Biochemist: The target is the small ribosomal subunit protein eS24 from Thermoproteota: MNIVLLEQKLGKVGYTSNIAEGVTATVVDEKLNKLLGRLEVIILIDHMTTGTPSRATIRDFVARLYDIDPQLVIVKEILSEFGRGRSKAHIHIYESFERLRLLEPKYILRRHGIQV

The starting antibody Fv, numbered sequentially along each chain, is: VH: DVQLQESGPSLVKPSQTLSLTCSVTGDSITNGLWSWIRKFPGNRLEYMGYVQYRRSASYNPSLKSRISITRDTSKNQYYLDLNSVTTEDTATYYCANRQGSYWGQGTLVTVSA VL: DIVLTQSPATLSVTPGNSVSLSCRASQSVGYGLHWYQQKSHESPRLLIKAASTLASGIPSRFSGSGSGTDFTLSINSVETEDFGMYFCQQLYNYLSTFGGGTKLEIK

Backbone model:
Amino acid sequence: MNIVLLEQKLGKVGYTSNIAEGVTATVVDEKLNKLLGRLEVIILIDHMTTGTPSRATIRDFVARLYDIDPQLVIVKEILSEFGRGRSKAHIHIYESFERLRLLEPKYILRRHGIQV
Amino acid sequence: DVQLQESGPSLVKPSQTLSLTCSVTGDSITNGLWSWIRKFPGNRLEYMGYVQYRRSASYNPSLKSRISITRDTSKNQYYLDLNSVTTEDTATYYCANRQGSYWGQGTLVTVSA
Amino acid sequence: DIVLTQSPATLSVTPGNSVSLSCRASQSVGYGLHWYQQKSHESPRLLIKAASTLASGIPSRFSGSGSGTDFTLSINSVETEDFGMYFCQQLYNYLSTFGGGTKLEIK
């Protein structure tokens, strides 16, 4: 069982990168929830010239940025401001897959391709 | 509360190495990213680089051959070494976390014969 | 390097009035822009993170807006404690640069 030391992954607030053509993502908040064994991240996405990026695109970006297994990353929701080309993504990053399966509701698990 | 404090010499001669220490209390330096920034006379700020636990440091390309940022987790300190200094390296040096939410008080380092 | 151009270089204001400070990036930085205040003989103080998010402990009279290349820091009803230097910082792709600053001074 591999446990991610989430405290060591902090410090990404303000980080900005292109995650797809015409799409930039900025980490705007990080909250470490030690009791739940998860890092809660808010990402603001600028996609003025394109549509809202997919959950998979966001998940892969987060996994690369935090240098963690994508299976530990949950995209909880994506809230879009369609007229402004802006979206806000709420992300959970877990210390372990066991914790992730325990805490996330079944519909979220299915959305991420996780057997329930 | 997280606090950072710079320490080191206030005067360094040209061609020598400038060495500074940042002491961190209230959080472990194994958490997150830790930076060095300097402010030149005339209010110009320059981001020098950062270090993350278990990763190589990242440096401003303009300094890459002269700069080293290291850490000692047992002392909860991280360090700046700037080699081959000139008078143009005279500045106030700050340590800060990369997010910019915590800064040391700054230490003026003068490079002069 | 991404160049951040702040304008105006100096802004004179009477306390109680509102002001806006500009930061323009040489290429898009998305929302990856912080604003800092620095008073004489003090360390920088984070005001706004990620273009528009108010940092912890910062009064609500400060606000940030913009994305891409054009960013604004707004101070509603300037107080005497607000005078000093203001800097923007971009955080595109790990390493960053700062703007040249705007001095906010009493009129």

Structural biologist: Every structure and binding outcome here is a computer prediction, not a measurement.

Biochemist: In the first round, does light-chain V29→L bind more tightly than the starting design?

Structural biologist: No, less tightly, by the prediction. In CDR-L1, valine only grazes target T16, and leucine also brushes target T24 and T26. Such faint contacts don't explain the decline. The starting design remains the current lead.

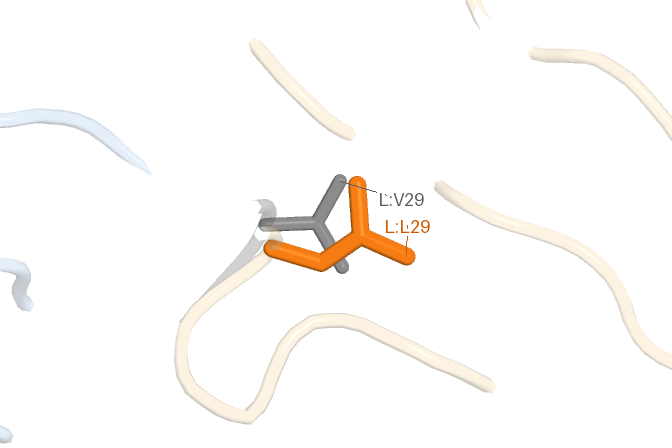
Light-chain V29→L, with the old side chain gray and the new orange; target residues, blue in these close-ups, are too distant to appear. Here and below, any dashes link polar atoms that lie close in one sampled model; some don't hold up in repeat predictions, and the text doesn't count them.

Biochemist: Are heavy-chain G32→P and R55→K together deleterious?

Structural biologist: Yes, predicted binding weakens, so neither stays. In CDR-H1, glycine skims target E7, Q8 and L10, and proline only L10. In CDR-H2, lysine loses arginine's faint contact with target D67. The salt bridge from light-chain K49 to target D29 also goes. Either substitution could be responsible.

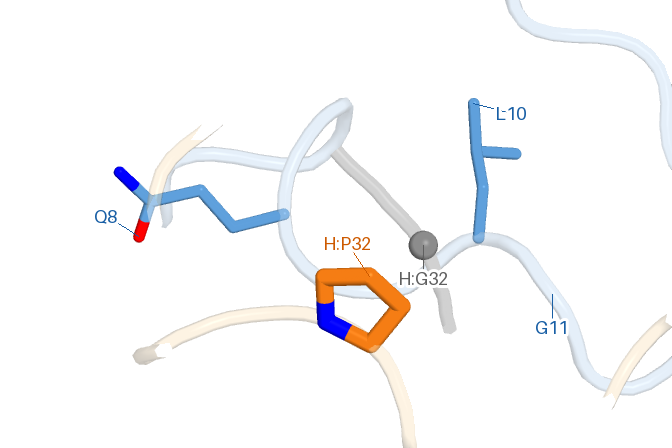
Heavy-chain G32→P beside target Q8, L10 and G11.

Biochemist: Does light-chain L91→F raise, lower or preserve binding?

Structural biologist: It roughly preserves predicted binding, and the current lead stands. This CDR-L3 residue stops packing against target G14, and the light-chain K49 salt bridge disappears, but the backbone hydrogen bond to target T16 survives. That bond may matter more than the packing.

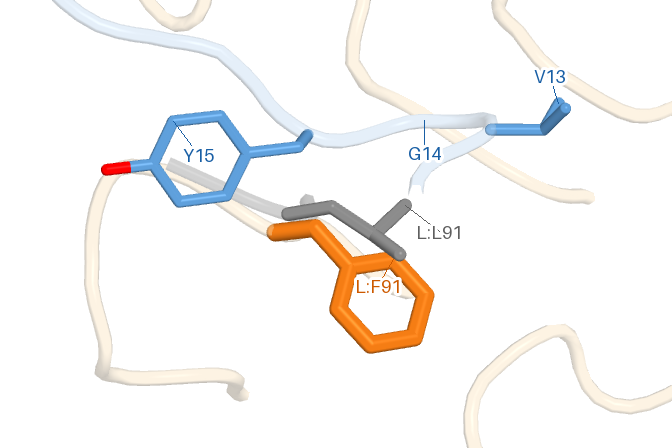
Light-chain L91→F beside target V13, G14 and Y15.

Biochemist: With heavy-chain N31→T and Y53→M plus light-chain Y92→V and Y94→R, should we expect improvement?

Structural biologist: No, expect a steep decline; all are discarded. The original heavy-chain residues rest against target E7 and Q8, and the light-chain tyrosines against target T16 and Y15, with Y92 also hydrogen-bonding to target N18. Losing so much aromatic surface may be costly, but the variant has no reliable modelled placement to inspect.

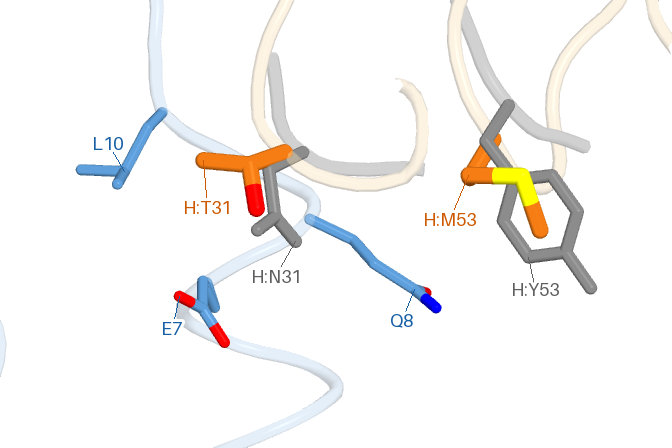
Heavy-chain N31→T and Y53→M beside target E7, Q8 and L10.

Biochemist: How does heavy-chain N31→T and G32→K with light-chain V29→L and L91→E compare in affinity?

Structural biologist: Its predicted affinity closely matches the current lead, which stays. Threonine still meets target E7, lysine finds no stable partner, and leucine remains peripheral. Glutamate packs against target G14 but loses the backbone bond to T16. Light-chain H34 gains a hydrogen bond to target G14, while light-chain Y31 and G32 lose theirs to target T26 and T16. Gains and losses may cancel.

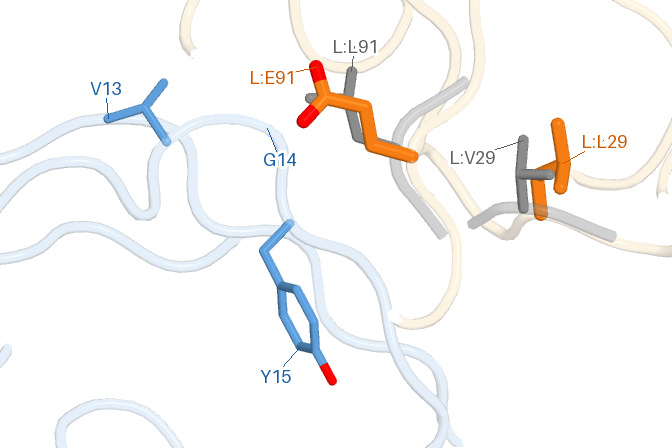
Light-chain L91→E and V29→L with target V13, G14 and Y15.

Biochemist: Does light-chain A50→V with L91→I bind more tightly?

Structural biologist: No, far less tightly in the prediction, so both are dropped. Alanine in CDR-L2 sits against target V28, and leucine against target G14. Both replacements branch close to the backbone and might crowd these strands, though the variant's position is too uncertain to tell.

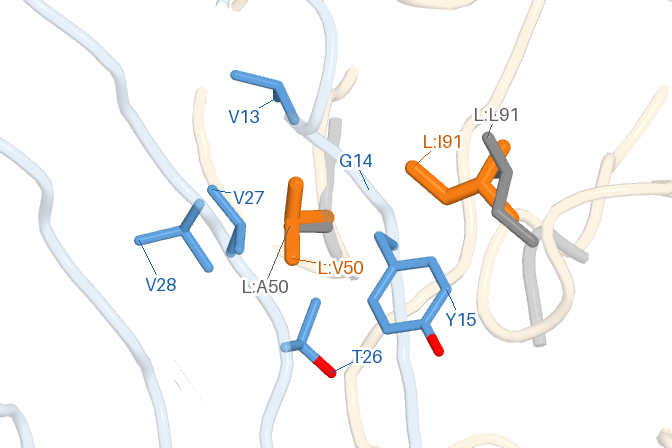
Light-chain L91→I and A50→V, overlaid on the earlier design's pose, with target V13, G14, Y15, T26, V27 and V28.

Biochemist: Is heavy-chain Q99→N with light-chain V29→L, T53→Y and Y94→D deleterious?

Structural biologist: No, it is predicted to be advantageous and becomes the current lead. The shorter CDR-H3 amide keeps its packing on target G11 and V13, adding hydrogen bonds to target E30 and the K12 and V13 backbone. Heavy-chain R98 gains one to target G11. Tyrosine in CDR-L2 rests on target V28, which threonine only grazed. Leucine stays marginal, and aspartate gives up target Y15. The new bonds and packing plausibly help, but no substitution earns the credit alone.

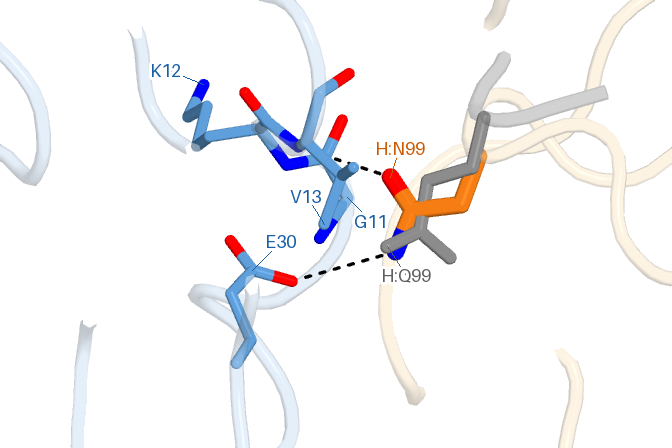
Heavy-chain Q99→N with target G11, K12, V13 and E30.

Biochemist: Does heavy-chain S58→E raise, lower or preserve binding?

Structural biologist: It raises predicted binding and joins the current lead. Neither residue at this CDR-H2 position holds a steady target contact, so the effect seems indirect. Light-chain H34 and K49 gain hydrogen bonds to the backbone of target G14 and V28, respectively, while heavy-chain G32 and R98 lose theirs to target E7 and G11.

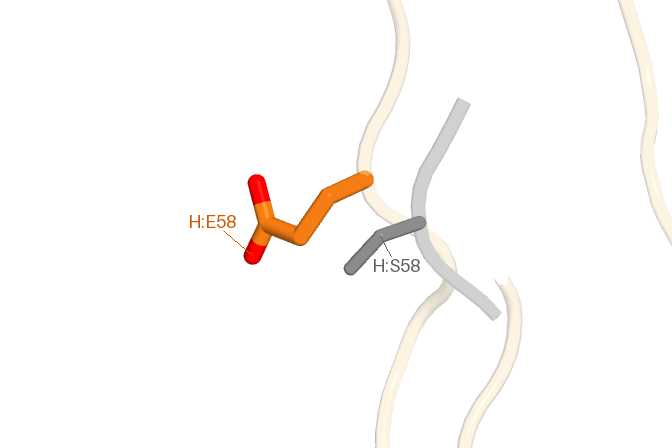
Heavy-chain S58→E, with no target residue near enough to show.

Biochemist: Should we expect light-chain Y31→M to improve the binder?

Structural biologist: No, expect a large decline, so tyrosine stays. Its ring spans target L44, I45, D46 and R86, whereas methionine reaches only L44 and R86. Neighboring light-chain G32 also loses its backbone hydrogen bond to target T26. A broad, rigid ring probably covers this sheet surface better than a flexible chain.

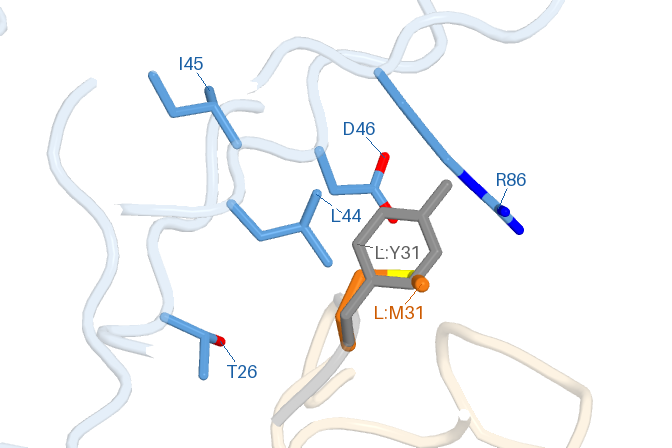
Light-chain Y31→M with target T26, L44, I45, D46 and R86.

Biochemist: How does heavy-chain N31→G and R55→N with light-chain G30→A and Y92→R compare?

Structural biologist: It falls far short in predicted affinity and is set aside. Glycine loses the packing on target E7, and asparagine forfeits the salt bridge heavy-chain R55 now makes with target D67. Alanine, like the glycine before it, only skims the surface. Arginine holds target T16 but abandons S17 and N18, which tyrosine covered. New hydrogen bonds elsewhere apparently cannot compensate.

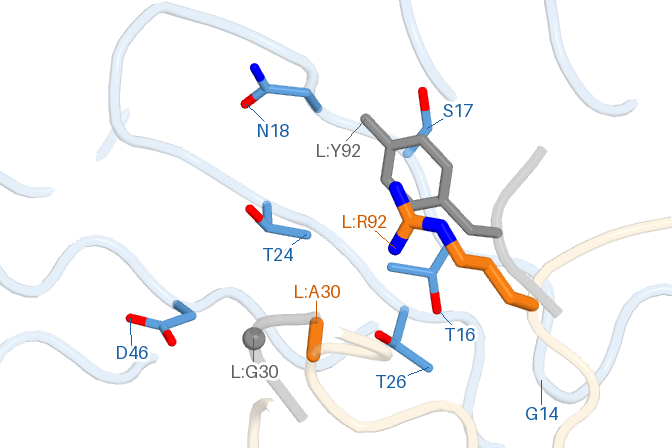
Light-chain Y92→R and G30→A with target G14, T16, S17, N18, T24, T26 and D46.

Biochemist: Does light-chain K49→Y with Y92→F bind more tightly?

Structural biologist: Yes, more tightly as modelled, and both enter the current lead. At framework position 49, tyrosine trades lysine's hydrogen bond to the target V28 backbone for packing on target V13 and V28, nonpolar partners that suit a ring. Phenylalanine still covers target T16, S17 and N18 without the hydrogen bond to N18, suggesting the hydroxyl is dispensable. Their separate contributions are unknown.

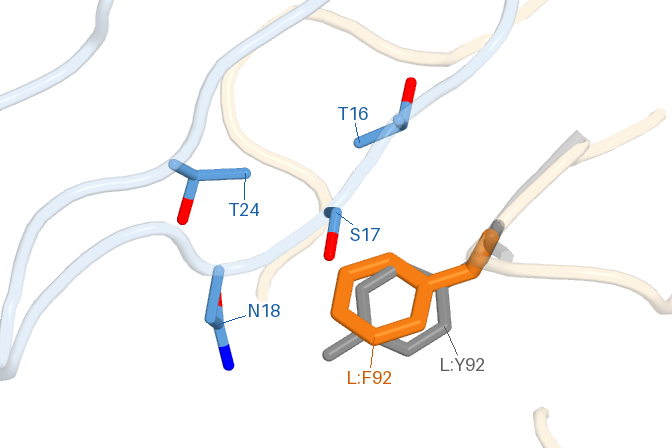
Light-chain Y92→F with target T16, S17, N18 and T24.

Biochemist: Is heavy-chain L33→M and Y53→V with light-chain G30→D and Y31→H deleterious?

Structural biologist: Yes, severely so in the prediction, and none is kept. The changes disturb heavy-chain packing on target G11, K12 and Q8, shrink the ring at light-chain 31, and add an acid near target D46, which might repel it. With no trustworthy modelled arrangement, these remain guesses.

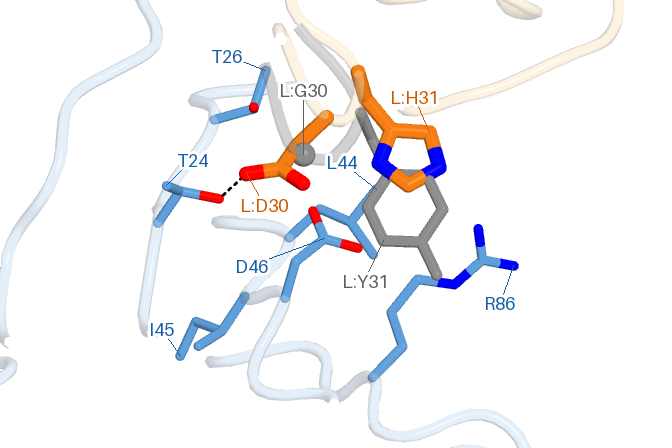
Light-chain Y31→H and G30→D with target T24, T26, L44, I45, D46 and R86.

Biochemist: Does light-chain F92→S raise, lower or preserve binding?

Structural biologist: It sharply lowers predicted binding, so phenylalanine stays. Serine merely brushes target Y15 and T16, leaving S17 and N18 uncovered, and light-chain N93 loses hydrogen bonds to target Y15 and the T16 backbone. The ring probably both supplies contact and steadies its loop.

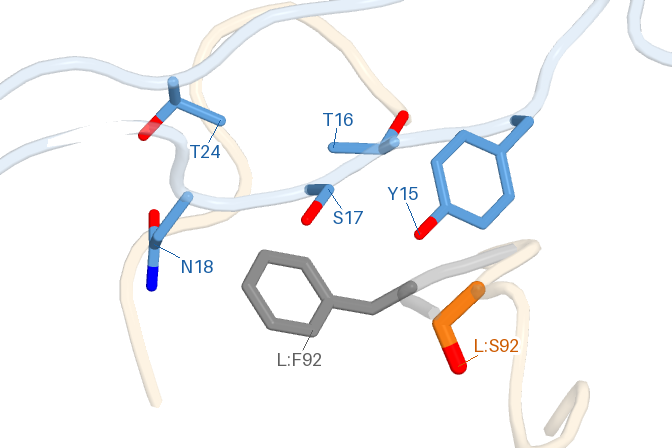
Light-chain F92→S with target Y15, T16, S17, N18 and T24.

Biochemist: Should we expect improvement from heavy-chain N31→S with light-chain Y31→N, Y49→I and N93→F?

Structural biologist: No, expect a major decline; the current lead holds. Serine still meets target E7, but asparagine keeps only target L44, and isoleucine keeps target V13 without V28. Phenylalanine retains the backbone bond to target T16 but cannot make asparagine's hydrogen bonds to target Y15 and S17. The damage may be shared.

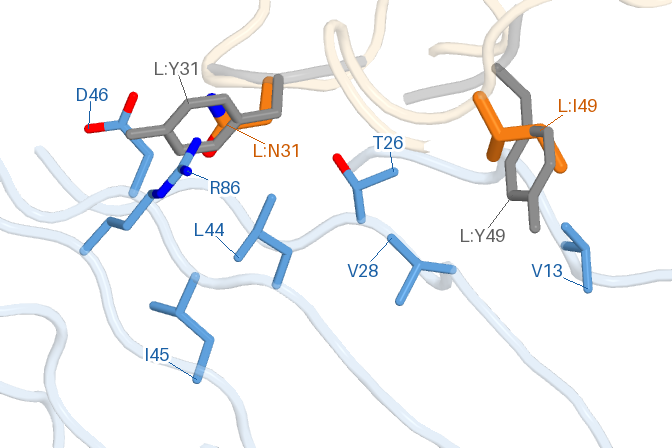
Light-chain Y31→N and Y49→I with target V13, T26, V28, L44, I45, D46 and R86.

Biochemist: How does heavy-chain T30→E and Y53→F with light-chain L29→Q and G32→S compare?

Structural biologist: It falls well below the current lead in predicted affinity and is not adopted. Both heavy-chain positions lose target Q8, glutamine loses leucine's faint contacts, and serine lacks glycine's backbone bond to target T26. The whole antibody shifts, and light-chain L91 loses its bond to target T16, so blame is hard to assign.

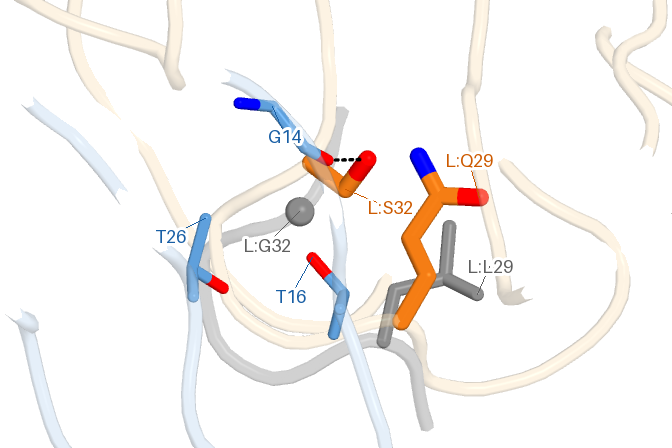
Light-chain G32→S and L29→Q with target G14, T16 and T26.

Biochemist: Which design is best overall?

Structural biologist: The one carrying heavy-chain S58→E and Q99→N with light-chain V29→L, K49→Y, T53→Y, Y92→F and Y94→D. It is predicted to bind far better than the start, with a confidently modelled interface: VH: DVQLQESGPSLVKPSQTLSLTCSVTGDSITNGLWSWIRKFPGNRLEYMGYVQYRRSAEYNPSLKSRISITRDTSKNQYYLDLNSVTTEDTATYYCANRNGSYWGQGTLVTVSA VL: DIVLTQSPATLSVTPGNSVSLSCRASQSLGYGLHWYQQKSHESPRLLIYAASYLASGIPSRFSGSGSGTDFTLSINSVETEDFGMYFCQQLFNDLSTFGGGTKLEIK

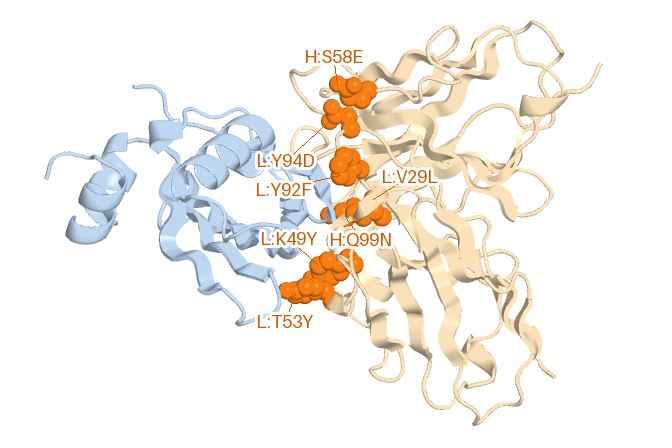
The final complex, with the target pale blue, the binder pale orange and side chains changed from the start as orange spheres.

Biochemist: What does this target want from a binder?

Structural biologist: The predictions favor aromatic rings laid across its strands. The clearest cases are light-chain Y31, over target L44, I45, D46 and R86, and light-chain F92, over target T16, S17 and N18. Light-chain Y49 and Y53 cover target V28, with Y49 also reaching V13, although each arrived alongside other substitutions.

Hydrogen bonds complement the rings: light-chain G32 to target T26, H34 to target G14, L91 and N93 to the target T16 backbone, and N93 to target Y15 and S17. On the heavy-chain side, T30, N31, L33 and Y53 pack against target E7, Q8, G11 and K12, and glutamate is favored at 58 without steady contact.

The predictions argue against giving up the rings at light-chain 31 and 92. More tentatively, they disfavor pairing beta-branched residues at light-chain 50 and 91, or replacing several contacting side chains at once.